Mutations in a minibinder against a Streptomyces ANTAR domain protein

The target was an ANTAR domain-containing protein from an unclassified Streptomyces.

Target sequence: MDRSRSTAPARGEAPASPGGAGPARRIGELRREARRLQEALVSHAVVDQATGVIITLGALRPDEGLEVLRSVSRRTGRALADVARLIVEWPSRDRLPDDVGPALRAALEEAGGG

Starting minibinder: MSLEEIREKLKKHREKEQKEIQEFHEGIEELEGLGEEEARKTLQELQERFKQFQEKNAEFLAELAQ

Computed backbone of the complex, before any changes:
């Protein structure tokens, strides 16, 4: 490690130890947590937007709308956020992929049947 | 509520969310230039803003479901 750089753990083991491990590691951990929070924010935003569309389409409660979205994700094998993006963009793009439209219809019927 | 009113509400909410996401990202960029104590304080502020963001979205979804 060589060439290494600014961060290191320190546990009294044999591996080479780069300098500056304490403060640099703690600051790095704070930055990583902030980036996780950003990813969570973006993910929540798109899922909530898609849930809003679904609530409107199906006259559903918010928890039911989210469950429809999860069902579409399971039925299509697509990640939840990806399904959400497709649904949010659907009104402006005037299309859904061939697997998503039928899955959404089935999920809405399942929610109404209950 | 008419379909047109619902579409307009969704559009406005999305625009508000995009602005908040951008401001959040700017806070993260600011954090990169800070020392440890200031970075902790900024992260705490971002965590509080995330909570408020979630609460605003929950209120919006409840309003749509009425």
């Amino acid at each position: 490690m060589d060439r290494s750089r600014s961060t290191a753990p320190a546990r009294g083991e044999a591996p080479a130890s780069p300098g500056g491990a304490g403060p640099a590691r703690r600051i790095g951990e704070l930055r990583r947590e902030a980036r996780r929070l950003q990813e969570a924010l973006v993910s929540h935003a798109v899922v909530d937007q898609a849930t809003g569309v679904i609530i409107t389409l199906g006259a559903l409660r918010p928890d039911e709308g989210l469950e429809v979205l999860r069902s579409v994700s399971r039925r299509t094998g697509r990640a939840l956020a990806d399904v959400a993006r497709l649904i949010v963009e659907w009104p402006s793009r005037d299309r859904l992929p061939d697997d998503v439209g039928p899955a959404l219809r089935a999920a809405l019927e399942e929610a109404g049947g209950g | 509520m008419s379909l047109e009113e619902i579409r307009e509400k969704l559009k406005k909410h999305r625009e508000k969310e995009q602005k908040e996401i951008q401001e959040f990202h700017e806070g993260i960029e600011e954090l990169e230039g800070l020392g440890e104590e200031e970075a902790r304080k900024t992260l705490q502020e971002l965590q509080e803003r995330f909570k408020q963001f979630q609460e605003k979205n929950a209120e919006f979804l409840a309003e749509l479901a009425q």

All structures and outcomes here were predicted by computer, and none has been tested in an experiment.

We begin with Phe50His, in the binder's second helix, which made the modelled interface deteriorate sharply. Phenylalanine had rested against the target's Leu37, Ala40 and Leu41. Histidine kept the leucines but lost Ala40, and binder Glu17 parted from target Ala45. A smaller, more polar ring was probably a poor match for this hydrophobic patch, and the starting design remained the running best.

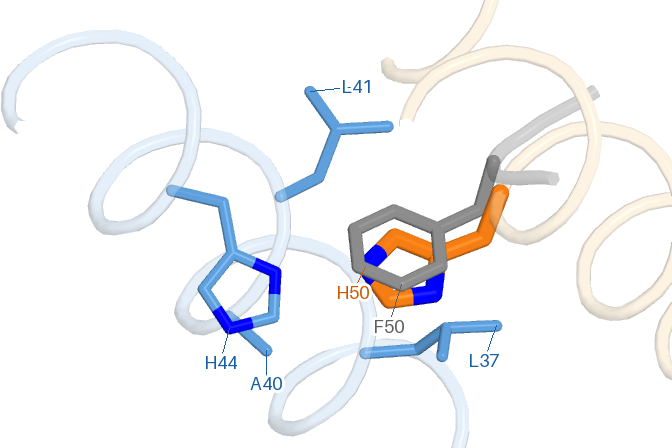
Phe50His near target Leu37, Ala40, Leu41 and His44, with the old side chain in gray, the new one in orange and target residues in blue. The close-ups each come from a single predicted structure, whose polar contacts are dashed; the description keeps to bonds found in a majority of the models.

Leu46Met, a turn earlier in that helix, was predicted to be tolerated. Leucine had only grazed target Leu37, and methionine brushed Ala34 and Leu37 just as lightly. Binder Ile21 gained contact with target Val42, while binder Glu32 lost its salt bridge to target Arg35. Either nonpolar side chain seemed to serve, and leucine stayed.

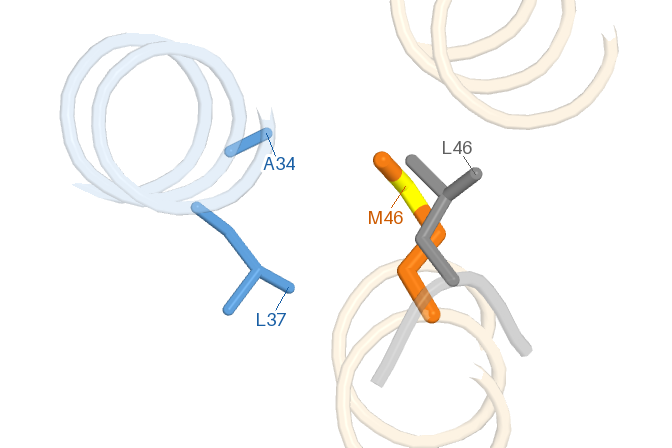
Leu46Met beside target Ala34 and Leu37.

With Leu43Ala, also in the second helix, predicted affinity fell steeply. Leucine had spanned the target's Leu30, Glu33 and Ala34, whereas alanine reached only Leu30. A backbone hydrogen bond between binder Glu32 and target Arg31 also disappeared. A lone methyl group was presumably too small to fill the space.

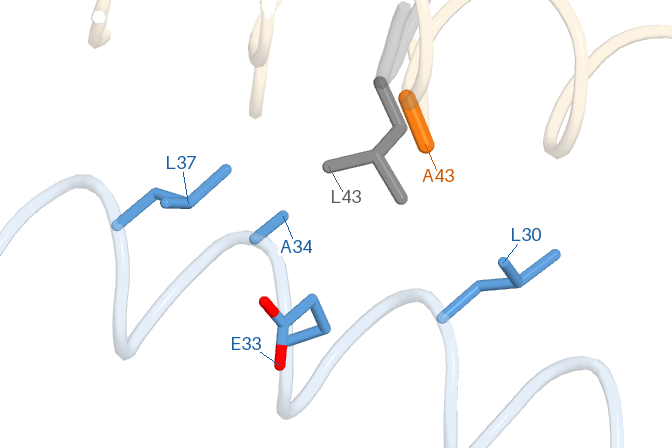
Leu43Ala with target Leu30, Glu33, Ala34 and Leu37.

Near the binder's C-terminus, Ala65Glu was expected to reduce affinity greatly. Alanine had sat against target Pro62, and glutamate touched both Pro62 and Arg61, but formed no salt bridge. Meanwhile, binder Leu64 lost its packing with target Gly52, as did binder Glu17 with target Gln49. Accommodating a longer, charged side chain may have disturbed how the binder sat.

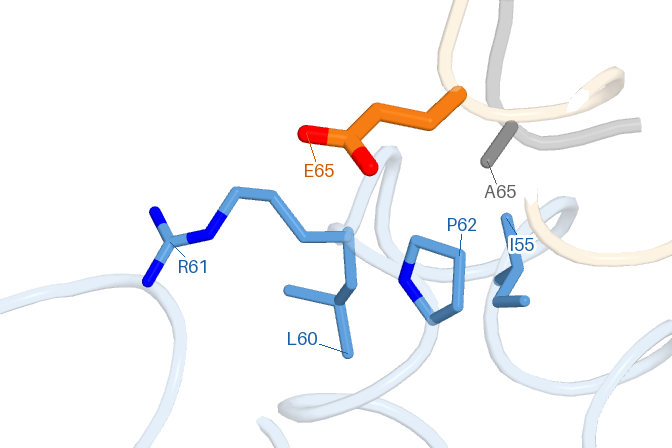
Ala65Glu among target Ile55, Leu60, Arg61 and Pro62.

The Leu46His variant underperformed badly in silico, although histidine, like leucine, merely skimmed target Leu37. Contacts shifted around it: binder Phe24 lost target Gln38 and binder Gln47 lost target Leu37, while target Val42 and His44 gained partners. The salt bridge to target Arg35 broke too, but that had been tolerated with methionine. The likelier problem was a polar ring unsettling the neighbouring packing.

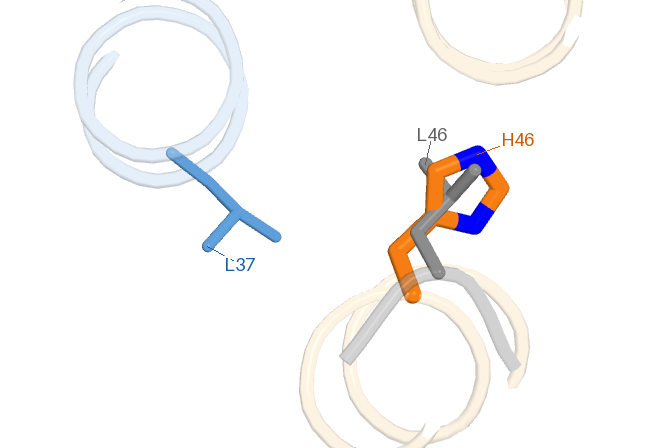
Leu46His next to target Leu37.

In the first helix, Phe24Tyr was predicted to be highly damaging. Phenylalanine had nestled among the target's Leu37, Gln38 and Leu41, and tyrosine retained only the leucines. The two residues differ by just a hydroxyl, which suggests that this site had little room for it, or no good hydrogen-bond partner to offer.

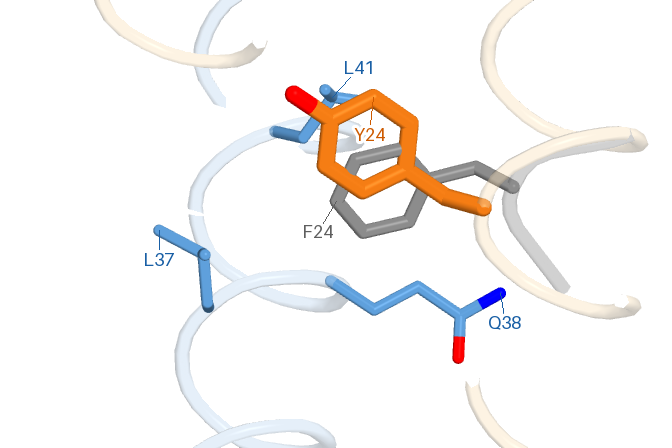
Phe24Tyr with target Leu37, Gln38 and Leu41.

Ala39Ser and Phe53Gln, made together in the second helix, left predicted affinity about level and were not kept. Serine added a faint touch of target Ile27 to alanine's slight contact with Leu30. At position 53, glutamine held on to target Leu41 but gave up Ala45. A new hydrogen bond from binder His25 to target Gln38 may have offset losses, though the effects of the two mutations could not be separated.

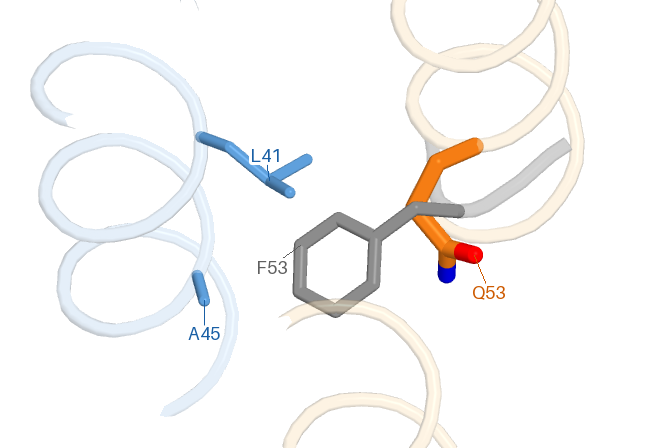
Phe53Gln beside target Leu41 and Ala45.

Leu10Ile, in the first helix, lowered predicted affinity. Leucine had lain against target Gly52, but isoleucine found no lasting contact with the target, and binder Leu64 slipped off Gly52 as well. Glycine has no side chain, so a partner must reach all the way to its backbone. Isoleucine, which carries its branch closer to its own backbone, was perhaps less well shaped for that.

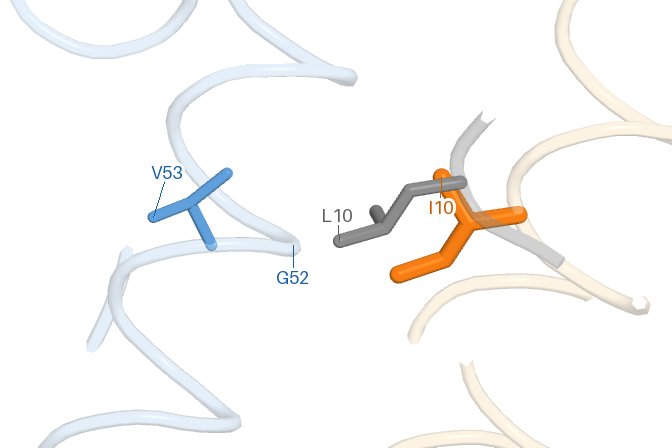
Leu10Ile near target Gly52 and Val53.

Phe53Ile on its own caused a large deterioration of the modelled interface. Like glutamine at this position, isoleucine kept target Leu41 and lost Ala45, so that loss did not explain why it fared so much worse. Its branched shape may have fitted awkwardly here. New hydrogen bonds elsewhere, including one from binder Arg14 to target Gln49, did not rescue it.

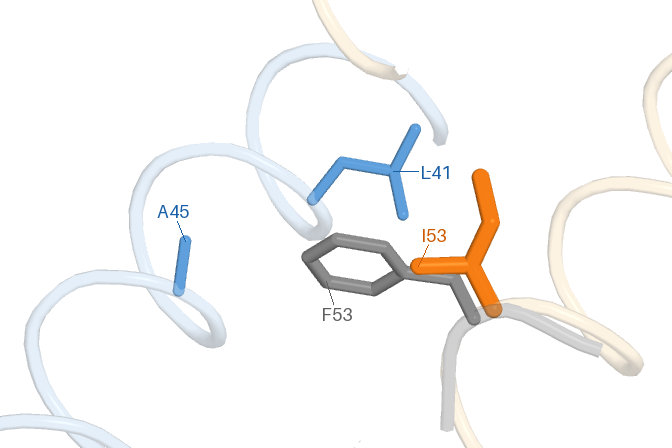
Phe53Ile with target Leu41 and Ala45.

Glu17Tyr and Phe24Ile, combined in the first helix, were predicted to be severely damaging. Glutamate had touched target Ala45 and hydrogen-bonded to Gln49, while phenylalanine had covered Leu37, Gln38 and Leu41. The variant could not be placed reliably on the target, so there were no new contacts to interpret. The added bulk at position 17, the missing ring at position 24, or both could have been responsible.

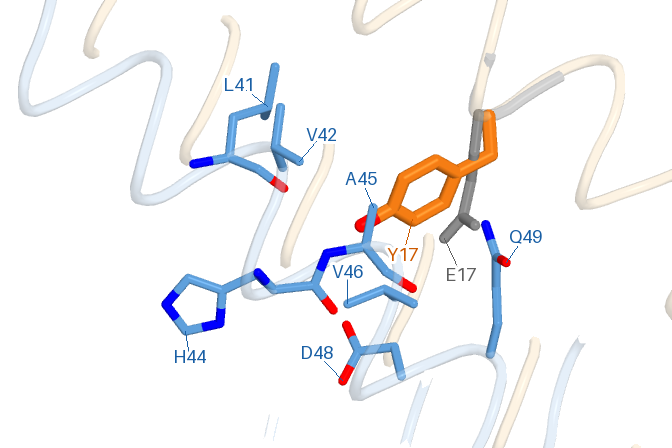
Glu17Tyr, with the variant laid onto the earlier design's pose, near target Ala45, Asp48 and Gln49.

Leu43Val made no appreciable difference in silico. Valine lost leucine's contact with target Ala34 but kept Leu30 and Glu33, and binder Gln47 gained a hydrogen bond to target Glu33. Set beside the alanine result, this suggested that the position could spare a little hydrophobic bulk, though not most of it. The starting design was still the running best.

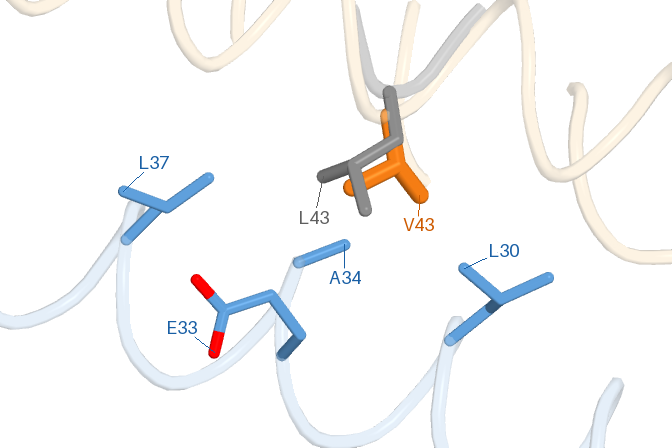
Leu43Val among target Leu30, Glu33, Ala34 and Leu37.

Arg7Phe in the first helix and Asn57Ser in the second together improved the modelled interface. Arginine had made no consistent contact with the target, whereas phenylalanine settled against its Thr56 and Leu57. Serine preserved asparagine's hydrogen bond to target Asp48, with less packing. Binder Leu10 gained target Val53, and binder Glu17 gave up some packing but no longer sat close to the like charge of target Asp48. Extra nonpolar contact and reduced repulsion may both have helped, but neither mutation was tested alone. Both were carried forward in the new running best.

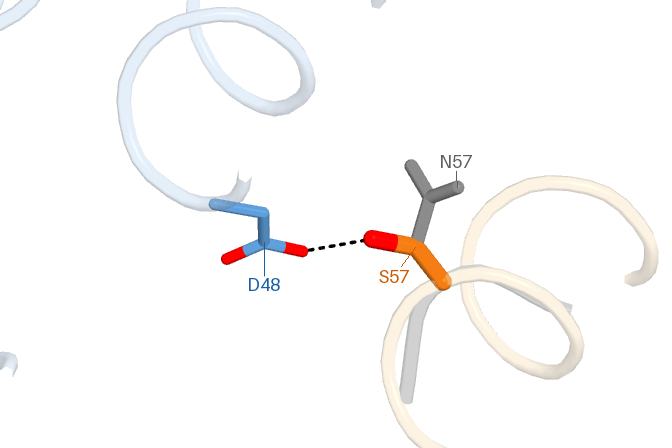
Asn57Ser beside target Asp48.

On that background, Leu10Gln was expected to enhance affinity. Leucine had leaned on target Gly52 and Val53, while glutamine made hydrogen bonds to the backbone of Gly52 and to Thr56. The backbone at a glycine is relatively exposed, and a flexible amide apparently made better use of it than either leucine or isoleucine. Nearby, binder Leu3 met target Trp90, and binder Ile6 took over from Phe7 on target Leu57, although binder Arg14 lost target Val88. This variant became the running best.

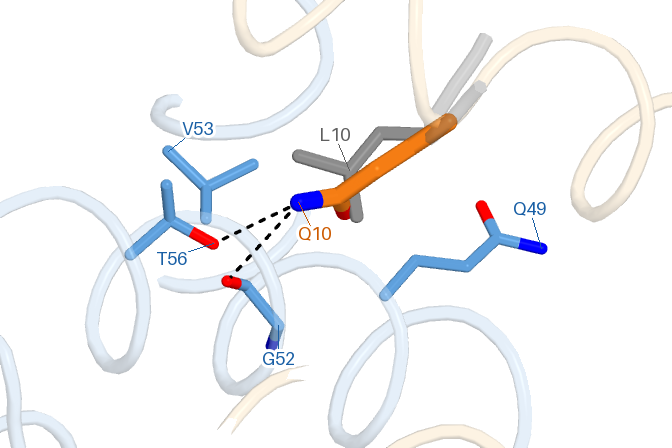
Leu10Gln with target Gln49, Gly52, Val53 and Thr56.

His25Lys, further along the first helix, left the modelled interface about as good as before. Histidine had only just reached target Gln38, and lysine packed against it more fully. Closer contact with this polar residue, without a new hydrogen bond, seemed to be worth little, and histidine was retained.

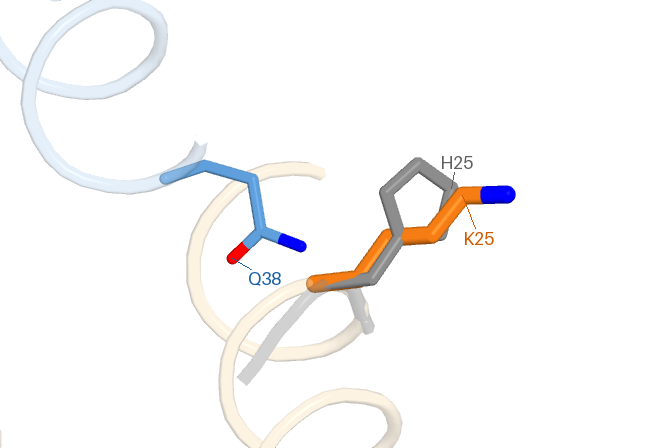
His25Lys next to target Gln38.

Predicted affinity dropped sharply with Phe24Lys. The ring had sat on the target's Leu37, Gln38 and Leu41, and with lysine in its place no dependable binding arrangement emerged. A flexible, charged chain was probably a poor substitute on a surface dominated by leucines.

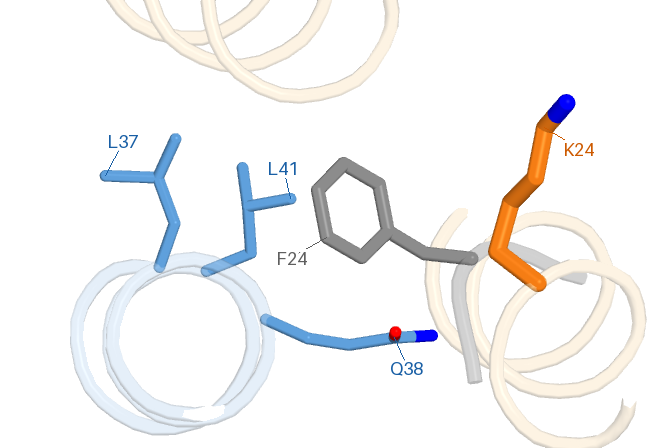
Phe24Lys with target Leu37, Gln38 and Leu41.

In the second helix, Gln47Lys performed on a par with the running best in silico and was not adopted. Glutamine's packing against target Leu37 gave way to a salt bridge from lysine to target Glu33. Charged groups must shed some water to pair up, so the new bridge may have done no more than repay the lost contact.

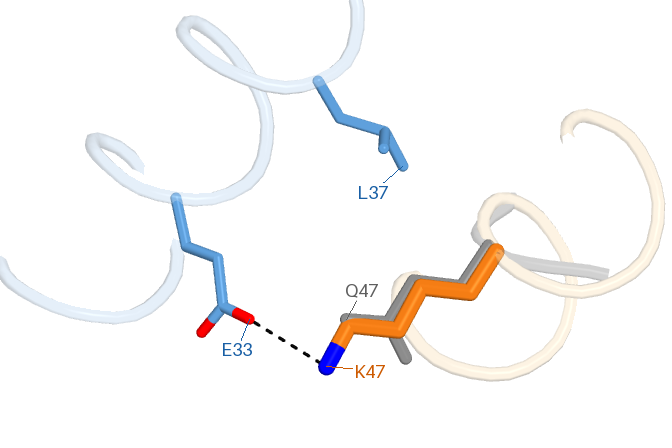
Gln47Lys near target Glu33 and Leu37.

The first-helix pair Glu17Gln and Glu20Gln was predicted to be tolerated, without advantage. Glutamine at position 17 kept the hydrogen bond to target Gln49 and added contact with Ala45, while neither residue at position 20 engaged the target steadily. The hydrogen bond apparently did not need a negative charge. Both glutamates stayed in the running best.

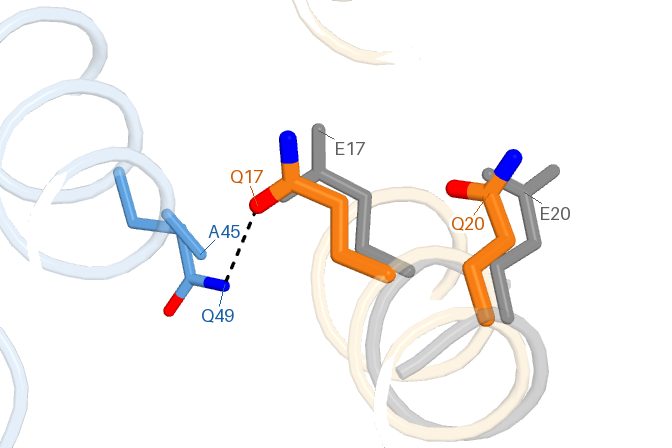
Glu17Gln and Glu20Gln with target Ala45 and Gln49.

With Glu36Trp, early in the second helix, predicted affinity held steady. Glutamate had touched target Arg26 and Ile27 and formed a salt bridge with Arg26. Tryptophan covered both and reached Leu30 too, but the bridge was gone, as was binder Leu31's contact with target Arg31. On the other hand, binder Arg40 no longer lay close to the positive charge of target Arg26. Gains and losses seemed to cancel, and the mutation was not kept.

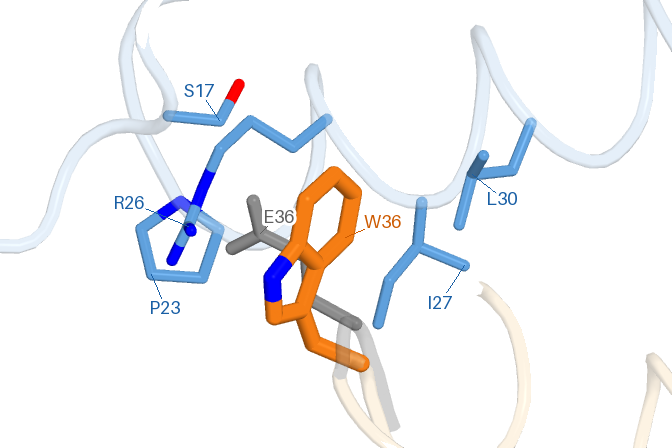
Glu36Trp among target Pro23, Arg26, Ile27 and Leu30.

Phe24Arg underperformed the running best by a wide margin in silico. As with lysine, the binder's position on the target became too uncertain for contacts to be read. Arginine has a flat end group, but its charge presumably made it unsuitable for the place phenylalanine had filled among target Leu37, Gln38 and Leu41.

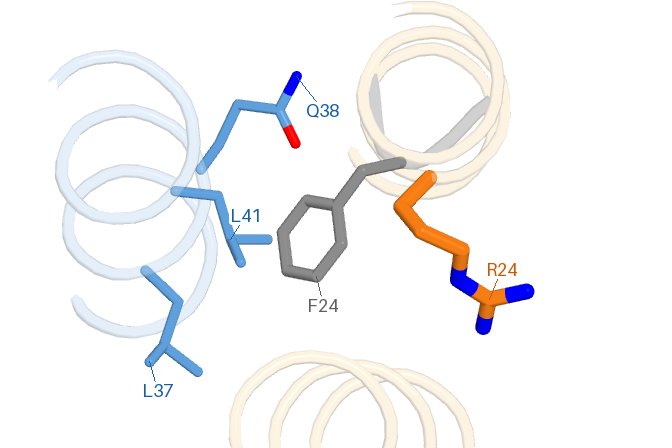
Phe24Arg beside target Leu37, Gln38 and Leu41.

The best design overall thus carried Arg7Phe, Leu10Gln and Asn57Ser. It far outperformed the starting design in silico, and its interface was predicted with confidence.

Final minibinder: MSLEEIFEKQKKHREKEQKEIQEFHEGIEELEGLGEEEARKTLQELQERFKQFQEKSAEFLAELAQ

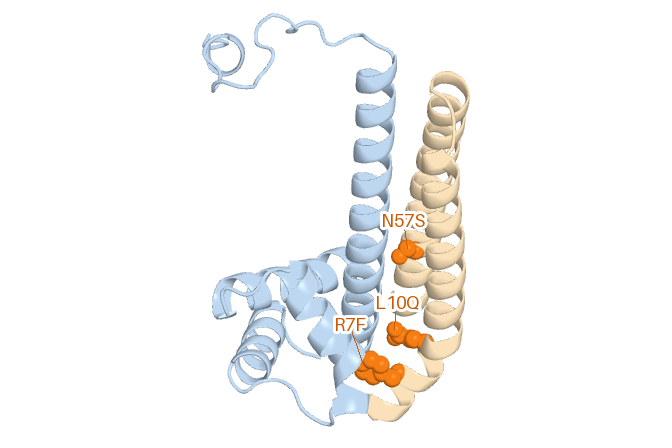
The whole final complex, with the target in pale blue, the binder in pale orange and the side chains introduced by Arg7Phe, Leu10Gln and Asn57Ser as orange spheres.

So what did this target want from a binder? Above all, the predictions favored phenylalanines at binder positions 24 and 50, covering the hydrophobic patch around target Leu37 and Leu41. Every variant that replaced either ring fared far worse, even when the change was a single hydroxyl. Around them, the predictions favored at least valine's bulk at binder position 43 and a nonpolar side chain, leucine or methionine, at 46. Position 53 suited phenylalanine and accepted glutamine in a double mutation, but not isoleucine.

The predicted gains came from a glutamine at binder position 10, hydrogen-bonding to target Thr56 and the backbone of Gly52, and from the pairing of phenylalanine at 7 with serine at 57. In the final model, that ring lay on the target's Val53, Val88 and Pro91, and the serine hydrogen-bonded to target Asp48. The substitutions tried at binder positions 25, 36 and 47, and the paired glutamines at 17 and 20, made little difference. The things to avoid, by these predictions, were polar or charged groups on the central leucine patch, isoleucine at position 10, alanine at 43, and glutamate in place of the small alanine at 65.